# Mutating a minibinder against cobalamin adenosyltransferase

The target is a bacterial cobalamin adenosyltransferase.

Target sequence: MQTAVTQKSISRQASYEACLFAIQKAEQLNININVSVADNKGLEMAFLRMENSFIHSIDIAKDKAYTSASFGFPTQQWSTIFKSMPHLEQGFSNRGRLIPFGGGMPIFENGIKIGAIGISGGTEEEDIICAKYAIEKIGLE

Its site combines helices, strands and loops, and faces a 65-residue minibinder.

Starting binder sequence: SWETLENRREGALNIMRFMADGPNSIFNGYTKEEAEEIARKLVKIFKLTEEDLERLLEIVKKHYQ

Predicted starting complex, target first:
């Protein structure tokens, strides 16, 4: 019987670089963010905080990374789900750590989820822009 | 990308797993028929196949046995 498996996860170096690229984009947008990168199981690999970012966004960024690592789709997709099925929103939100708005994105390499990034501190659109930029700049999807 | 069929399928399956988890599962608040309708809506939202619908419905079936 096979007692263990090999799984692919984002490296420490790629996680660090993604955080730096997210902040680079945030500076271009003149916003202050927190950025978190999690591995394929939602465990935090890197976190960077801009000095003037909103304190409450710290955990929001981390929970966006966790939510997108767990479910495997961008956190803005929750808006579509709950608009279609609004009766689900309370039950989902009461389970904890679920962030149902944009700024969390899974990171894929050749079709395999290897991690996720979470951005909080700008508008929802700005957070999504920073996440997409960071993923693109490390050469992934 | 998350938007490939395979990754969209896994995302929808993860939603169903989240709903089915535990003695106080989210499914406990719904009838079997309501849970089946949730599965159909997820297939539509995630643009999945009829084969995928059968997989989601199997999760519902197991929960309500």
């Amino acid at each position: 019987m096979q007692t263990a498996v090999t799984q692919k996860s984002i490296s420490r170096q790629a996680s660090y670089e993604a955080c730096l690229f997210a902040i680079q984009k945030a500076e271009q947008l003149n916003i202050n963010i927190n950025v978190s990168v999690a591995d394929n199981k939602g465990l935090e690999m890197a976190f960077l905080r801009m000095e003037n970012s909103f304190i409450h966004s710290i955990d929001i960024a981390k929970d966006k990374a966790y939510t997108s690592a767990s479910f495997g789709f961008p956190t803005q997709q929750w808006s579509t789900i709950f608009k279609s099925m609004p009766h689900l929103e309370q039950g989902f939100s009461n389970r904890g750590r679920l962030i149902p708005f944009g700024g969390g994105m899974p990171i894929f390499e050749n079709g395999i989820k290897i991690g996720a990034i979470g951005i909080s501190g700008g508008t929802e659109e700005e957070d999504i822009i920073c996440a997409k930029y960071a993923i693109e700049k490390i050469g992934l999807e | 990308s998350w938007e490939t069929l395979e990754n969209r399928r896994e995302g929808a399956l993860n939603i169903m797993r989240f709903m089915a988890d535990g003695p106080n599962s989210i499914f406990n608040g719904y009838t079997k028929e309501e849970a089946e309708e949730i599965a159909r809506k997820l297939v539509k939202i995630f643009k999945l196949t009829e084969e995928d619908l059968e997989r989601l419905l199997e999760i519902v079936k197991k929960h309500y046995q």

The target offers aromatic side chains at F71, F73, W78 and F92, along with a helical stretch carrying I81, M85, H87, L88 and R95. Another part of its site includes P106, F108, G111 and E141. All structures and outcomes below come from a structural model, so they are plausible predictions that no experiment has checked.

## The target's I81 surface and F108 strand

What does Y30→A + I45→M + F46→G do to the starting binder?

This candidate is far inferior by the score. Originally, binder Y30 lies against target H87 and L88 and hydrogen-bonds to the H87 backbone, F46 covers target F73 and I81, and I45 makes only glancing contact. The mutant cannot be placed reliably on the target. Losing both rings probably removes useful nonpolar surface, and glycine may also loosen the binder's second helix.

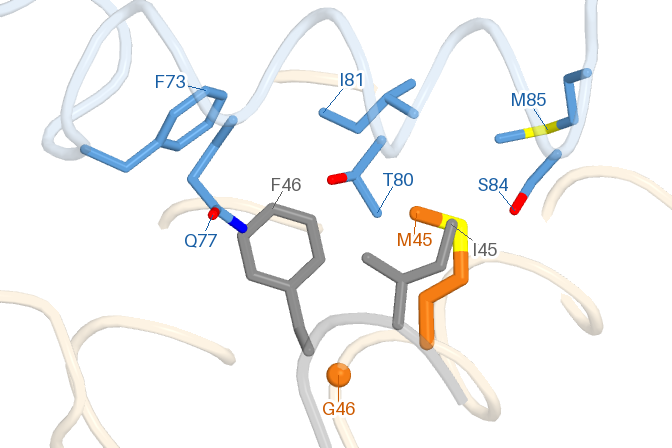
I45→M + F46→G, with old side chains in gray and new in orange, beside target F73, I81 and M85 in blue. In every panel, a dashed line is a polar contact in that particular model; only those that persist from model to model count as bonds in the text.

How does S1→R + G11→S + I45→T compare with the start?

By the score it is inferior, and its position on the target is uncertain. All three original residues touch lightly: S1 near target F108 and E141, G11 near target F71 and F73, and I45 near target I81. Serine might crowd the target's rings, and threonine suits a nonpolar surface less well, but the effects cannot be separated.

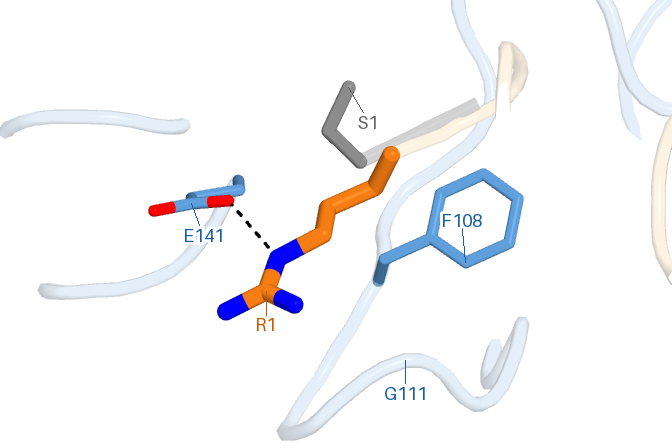
Binder S1→R beside target F108, G111 and E141.

What follows from W2→F + I38→V?

The result is inferior by the score. In the starting design, W2 spreads across target F73, P74, Q77 and F108, while I38 meets target M85 and L88. Both replacements stay hydrophobic but are smaller, so they may cover these patches less fully. No dependable complex is predicted to confirm this.

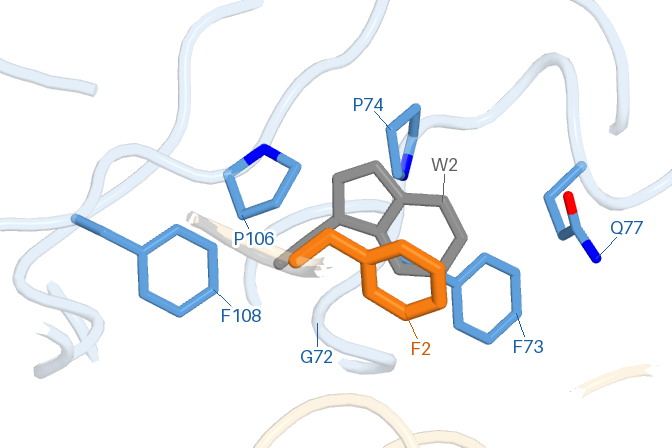
Binder W2→F among target F73, P74, Q77 and F108.

Where does N7→D + I45→Q land?

It is inferior by the score, leaving the start as the best design so far. Binder N7 rests on target F108 and hydrogen-bonds to the G111 backbone. Aspartate has a similar shape but adds charge and lacks the amide's hydrogen-bond donor, while Q45 brings a polar group toward target I81. Either could matter, though the candidate's placement is too uncertain to tell.

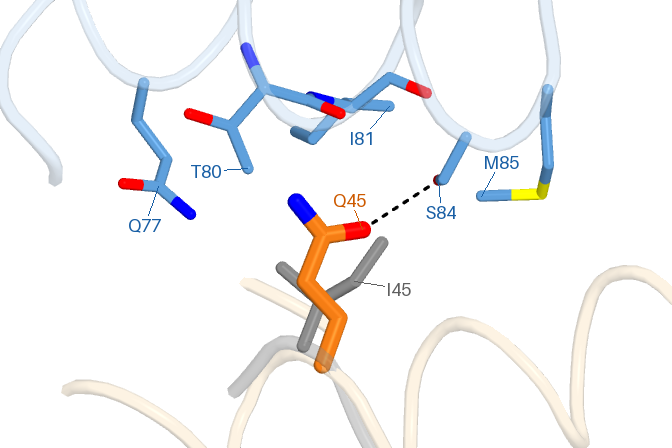
Binder I45→Q facing target T80, I81, S84 and M85.

## Around target R95 and the G111 loop

What is the effect of F18→T + S25→D?

The candidate is about level by the score and is not kept. Binder T18 retains the phenylalanine's contacts with target F71, F92 and R95 but no longer reaches L98. D25 loses the serine's faint contact with target R95, and binder N24 loses a backbone hydrogen bond there, while I45 settles against target I81. Position 18 appears to tolerate a smaller, polar residue.

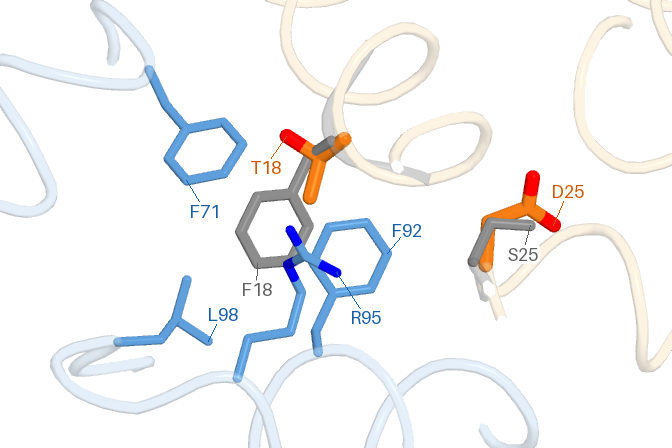
Binder F18→T + S25→D with target F71, F92, R95 and L98.

How does the binder fare with T4→R + R55→E?

It is superior by the score and becomes the best design so far. T4 has no lasting target contact, whereas the longer R4 reaches target G111. Binder W2 meanwhile loses contact with target Q77. Position 55, in the binder's third helix, has no steady contact with either side chain. The added reach may help, but so may the charge reversal away from the interface.

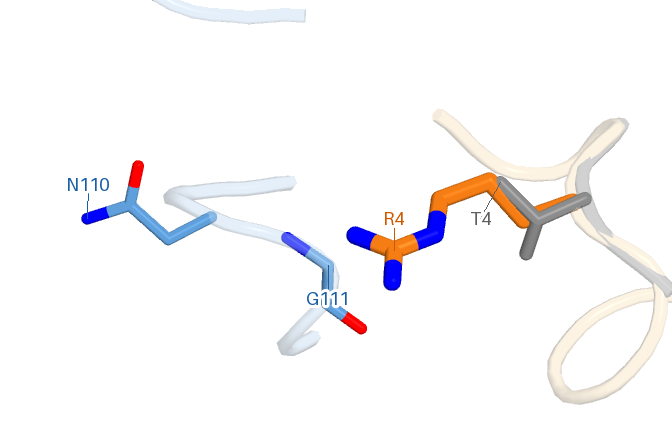
Binder T4→R next to target N110 and G111.

## The target's aromatic patch and its neighbors

What happens when this design takes R4→Y + F46→Y?

It becomes far inferior by the score. Binder Y4 gives up target G111 and only grazes E141. Y46 still meets target F73 but loses I81. Tyrosine adds just a hydroxyl to phenylalanine, yet that group may be costly on a nonpolar surface, since it needs water or another hydrogen-bond partner. Position 4 could share the blame.

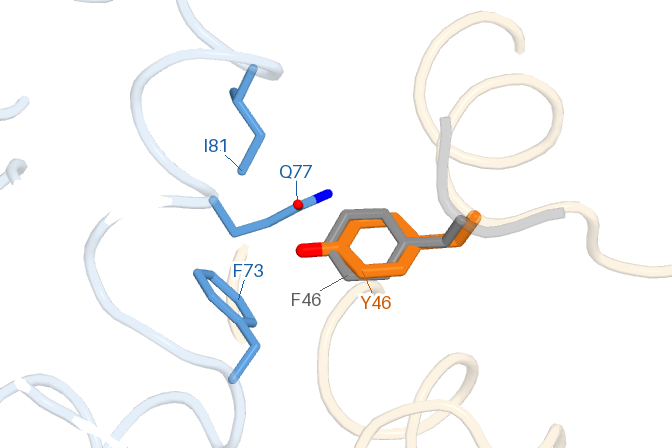
Binder F46→Y beside target F73, Q77 and I81.

How does I15→V + F18→Q turn out?

This pair is superior by the score and is carried forward. Binder V15 keeps target F71, F73 and W78 but lets go of F92, and Q18 keeps target F71, F92 and R95 but lets go of L98. Elsewhere, binder W2 gains target P106, M19 gains target L88 and L42 gains target I81, although N7 loses its hydrogen bond. Smaller side chains on the first helix may let the rest of the binder settle differently.

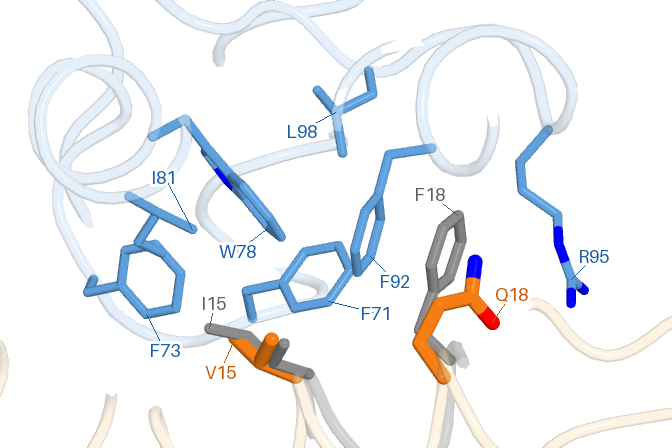
Binder I15→V + F18→Q against target F71, F73, W78, F92 and R95.

What does R4→N + F46→N do to the best design so far?

The score rates it far inferior. Binder F46, which by now lies against target F73, Q77 and I81, gives way to an asparagine that merely brushes Q77. N4 hardly reaches target G111, and binder S1 loses a backbone hydrogen bond with target E141. A short amide is probably a poor substitute for the ring at 46, though that mutation is not tested alone.

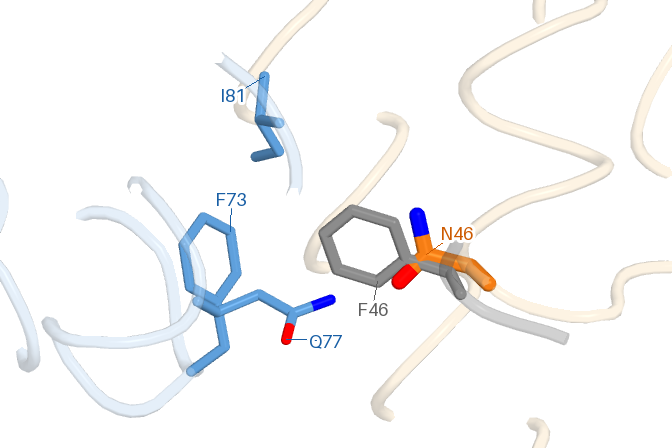
Binder F46→N with target F73, Q77 and I81.

And what of S25→L + K41→H?

This candidate is far inferior by the score. L25 makes no stable target contact, and H41 touches target M85 just as lysine does. Binder Q18 slips off target R95 and L42 off target I81, but R4 gains a salt bridge to target E141 and N24 meets R95. These mixed shifts do not explain so large a drop.

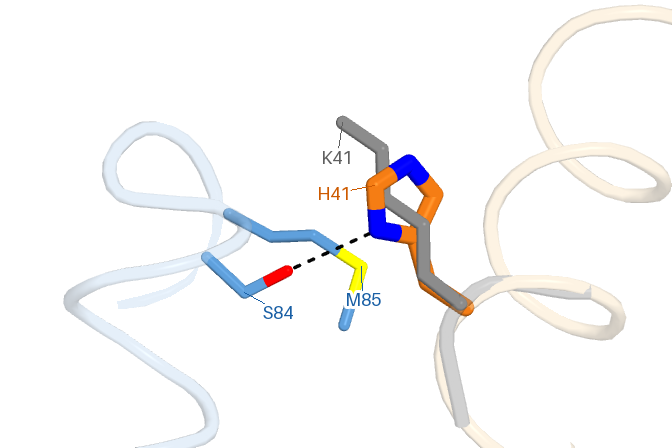
Binder K41→H near target S84 and M85.

What comes of Q18→F + M19→A + N24→D?

The combination is superior by the score and is now the best design so far. The restored F18 meets target F71, F92 and R95, as glutamine does. A19 keeps target F92 but loses L88. D24, like asparagine, only skims target R95, though its negative charge could complement the arginine. Binder V15 regains target F92, I26 reaches R95, and N7 recovers its hydrogen bond. Trimming residue 19 may make room for the ring, but no single mutation can be credited.

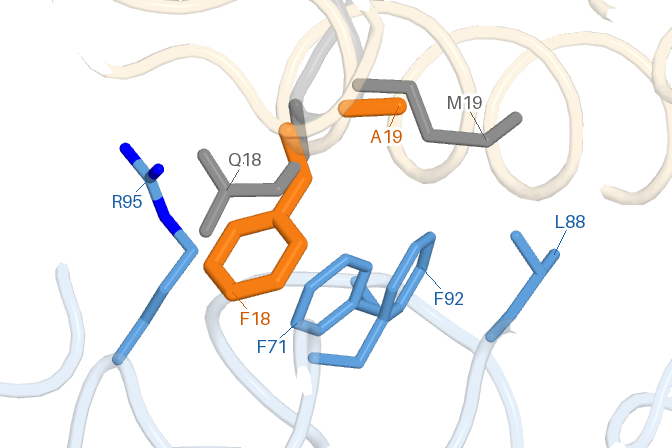
Binder Q18→F + M19→A among target F71, L88, F92 and R95.

## The binder's N-terminal loop and first helix

How does W2→K + R4→Q + I45→V compare?

By the score it is far inferior. Binder W2 covers target F73, P74 and F108, whereas K2 finds no steady partner. Q4 leaves target G111, which binder E3 now touches, and V45 keeps target T80 but loses I81. The tryptophan is a likely contributor, because a flexible, charged chain cannot offer a flat face to proline and phenylalanine rings.

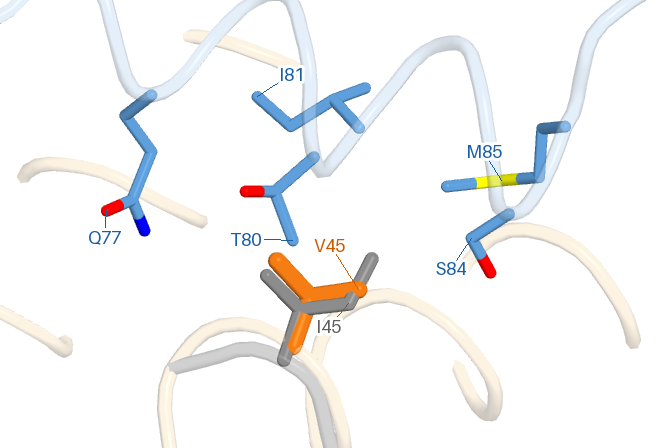
Binder I45→V alongside target Q77, T80 and I81.

What does S1→R + V15→Y bring?

It gives a far inferior design by the score. R1 keeps the backbone hydrogen bond with target E141 and adds packing there. Y15 retains target W78 and F92 but trades F73 for I81. Binder L42 then loses I81, I26 loses target R95, and N7 loses its hydrogen bond. A bulky ring at 15 plausibly displaces other parts of the interface.

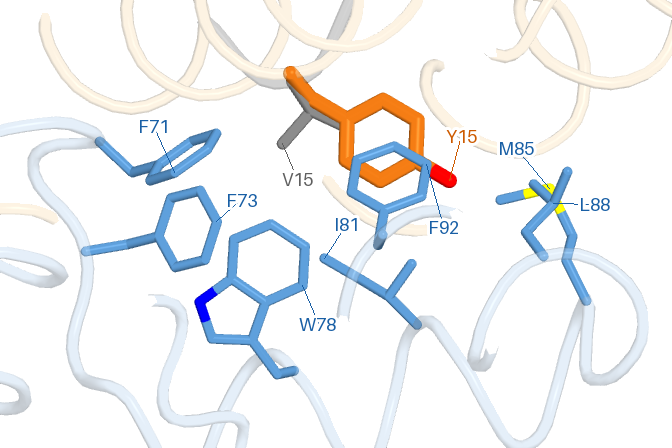
Binder V15→Y surrounded by target F73, W78, I81 and F92.

Where does G11→W + I38→K + I45→L stand?

It stands far inferior by the score, with no trustworthy arrangement on the target. Binder G11 sits close to target F71 and F73, where tryptophan may not fit. K38 puts a charge where isoleucine meets the nonpolar target M85 and L88, and L45 reshapes the side chain facing target T80 and I81. Crowding and a buried charge are both reasonable suspects.

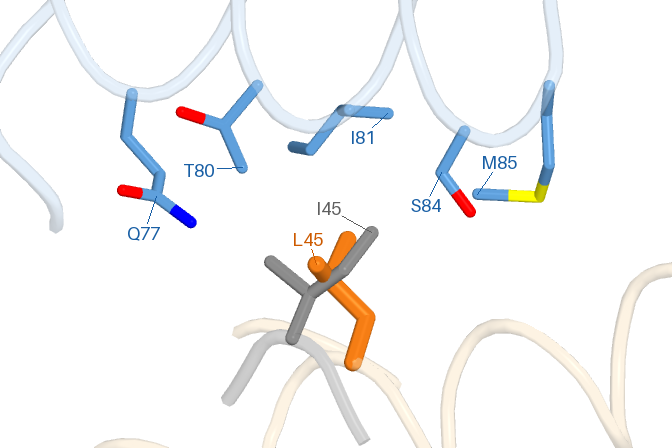
Binder I45→L opposite target T80, I81 and M85.

What results from F18→V + I26→V + L42→K?

The candidate is far inferior by the score, and its contacts cannot be read reliably. Beforehand, binder F18 and I26 both lean on target F92 and R95, while L42 meets target I81 and M85. Since position 18 accepts threonine and glutamine in earlier candidates, losing its ring seems an insufficient explanation. A lysine facing hydrophobic residues, perhaps with the shortening at 26, is more persuasive.

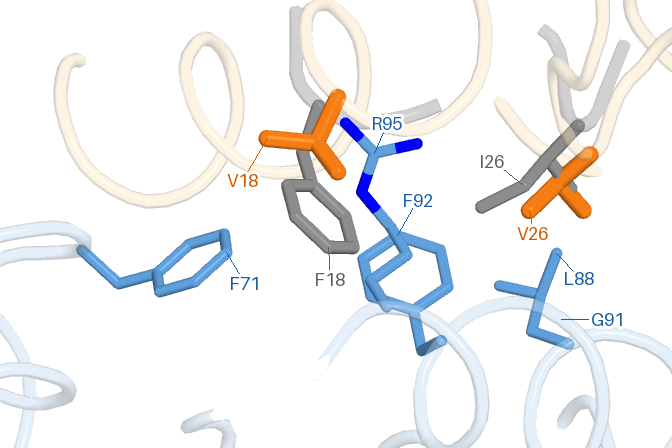
Binder F18→V + I26→V near target F71, G91, F92 and R95.

How does W2→Y + G11→I fare?

It is far inferior by the score, and no clear binding geometry emerges. Tyrosine stays aromatic but offers target F73, P74 and F108 less surface than tryptophan. Isoleucine adds a branched side chain where glycine approaches target F71 and F73. Every candidate replacing G11 has an uncertain placement, which suggests tight space, although each carries other mutations.

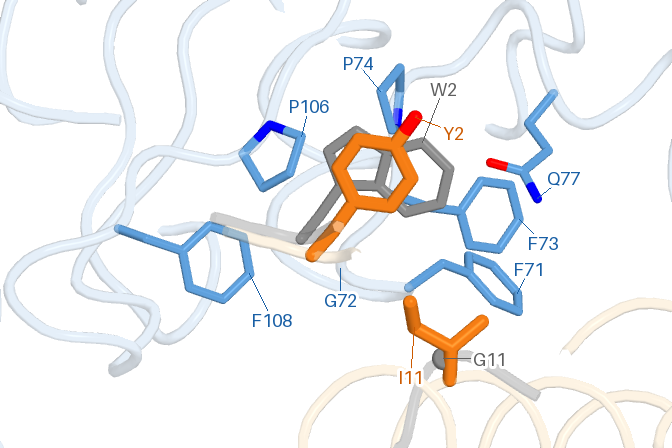
Binder W2→Y + G11→I with target F71, F73, P74 and F108.

## Along target M85, H87 and L88

What is the outcome of N14→Q + I38→L + I45→V?

It is inferior by the score. Q14 still touches target F71 but lacks asparagine's hydrogen bond to that backbone, possibly because the extra methylene misplaces the amide. L38 keeps target M85 and L88, while V45 loses target I81. Binder D21 and K41 also lose hydrogen bonds with target R95 and S84, respectively. Even conservative mutations can apparently disturb precise geometry.

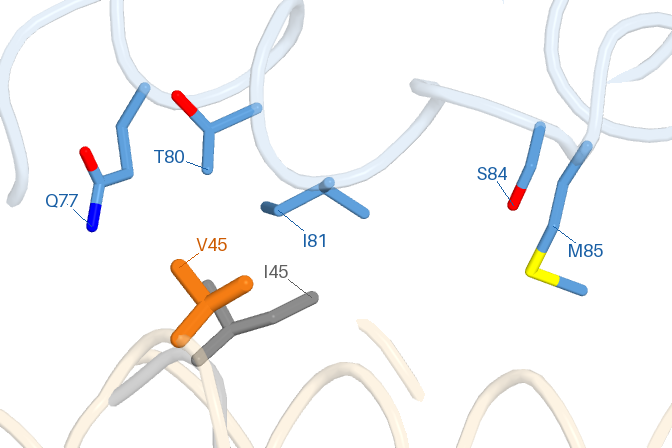
Binder I45→V beside target T80, I81, S84 and M85.

What difference does R4→S + Y30→F make?

The candidate roughly ties by the score, so the best design so far is unchanged. S4 loses the arginine's contact with target G111. F30 stays against target H87 and L88 but has no hydroxyl to bond to the H87 backbone. Unless the two effects cancel, neither that hydrogen bond nor the arginine's contact seems essential.

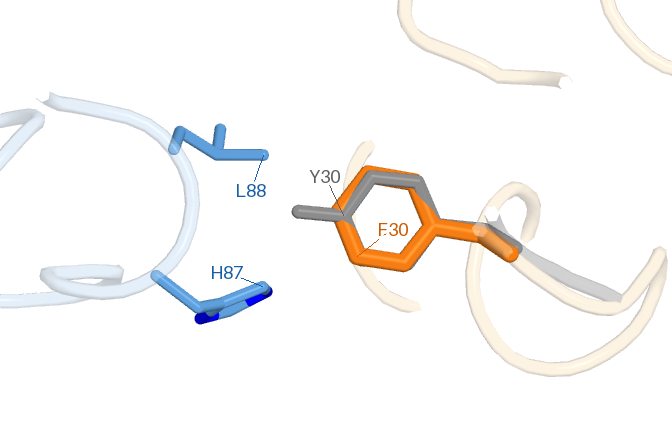
Binder Y30→F against target H87 and L88.

## The whole interface

The best design overall carries T4→R + I15→V + M19→A + N24→D + R55→E. It is far superior to the start by the score, and its interface is predicted with confidence.

Final binder sequence: SWERLENRREGALNVMRFAADGPDSIFNGYTKEEAEEIARKLVKIFKLTEEDLEELLEIVKKHYQ

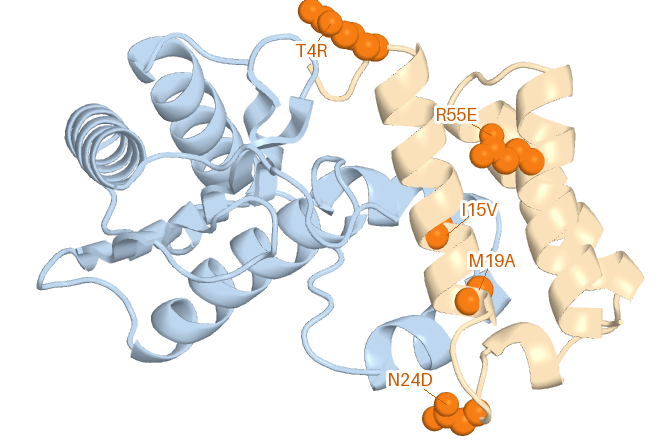
The final complex, with the target in pale blue, the binder in pale orange and side chains that differ from the start as orange spheres.

The predictions favor a closely fitted, largely hydrophobic binder face. Its rings are W2 over target F73, P74 and F108, F46 against target F73 and I81, and tyrosine or phenylalanine at 30 beside target H87 and L88. F18 suits target F71 and F92, though that position is more tolerant. Aliphatic I38, L42 and I45 follow the target surface from T80 to L88, and I26 lies over target G91 and F92. Near the target's aromatic patch, compact binder residues are favored: G11, V15 and A19.

The modelled polar anchors include the short amides N7 and N14, bonded to the target backbone at G111 and F71, and D21, paired with target R95. With the caution that mutations come in groups here, the predictions argue against bulk at binder positions 11 and 15, lysine at 2, 38 or 42, and a smaller or more polar residue at 45 or 46.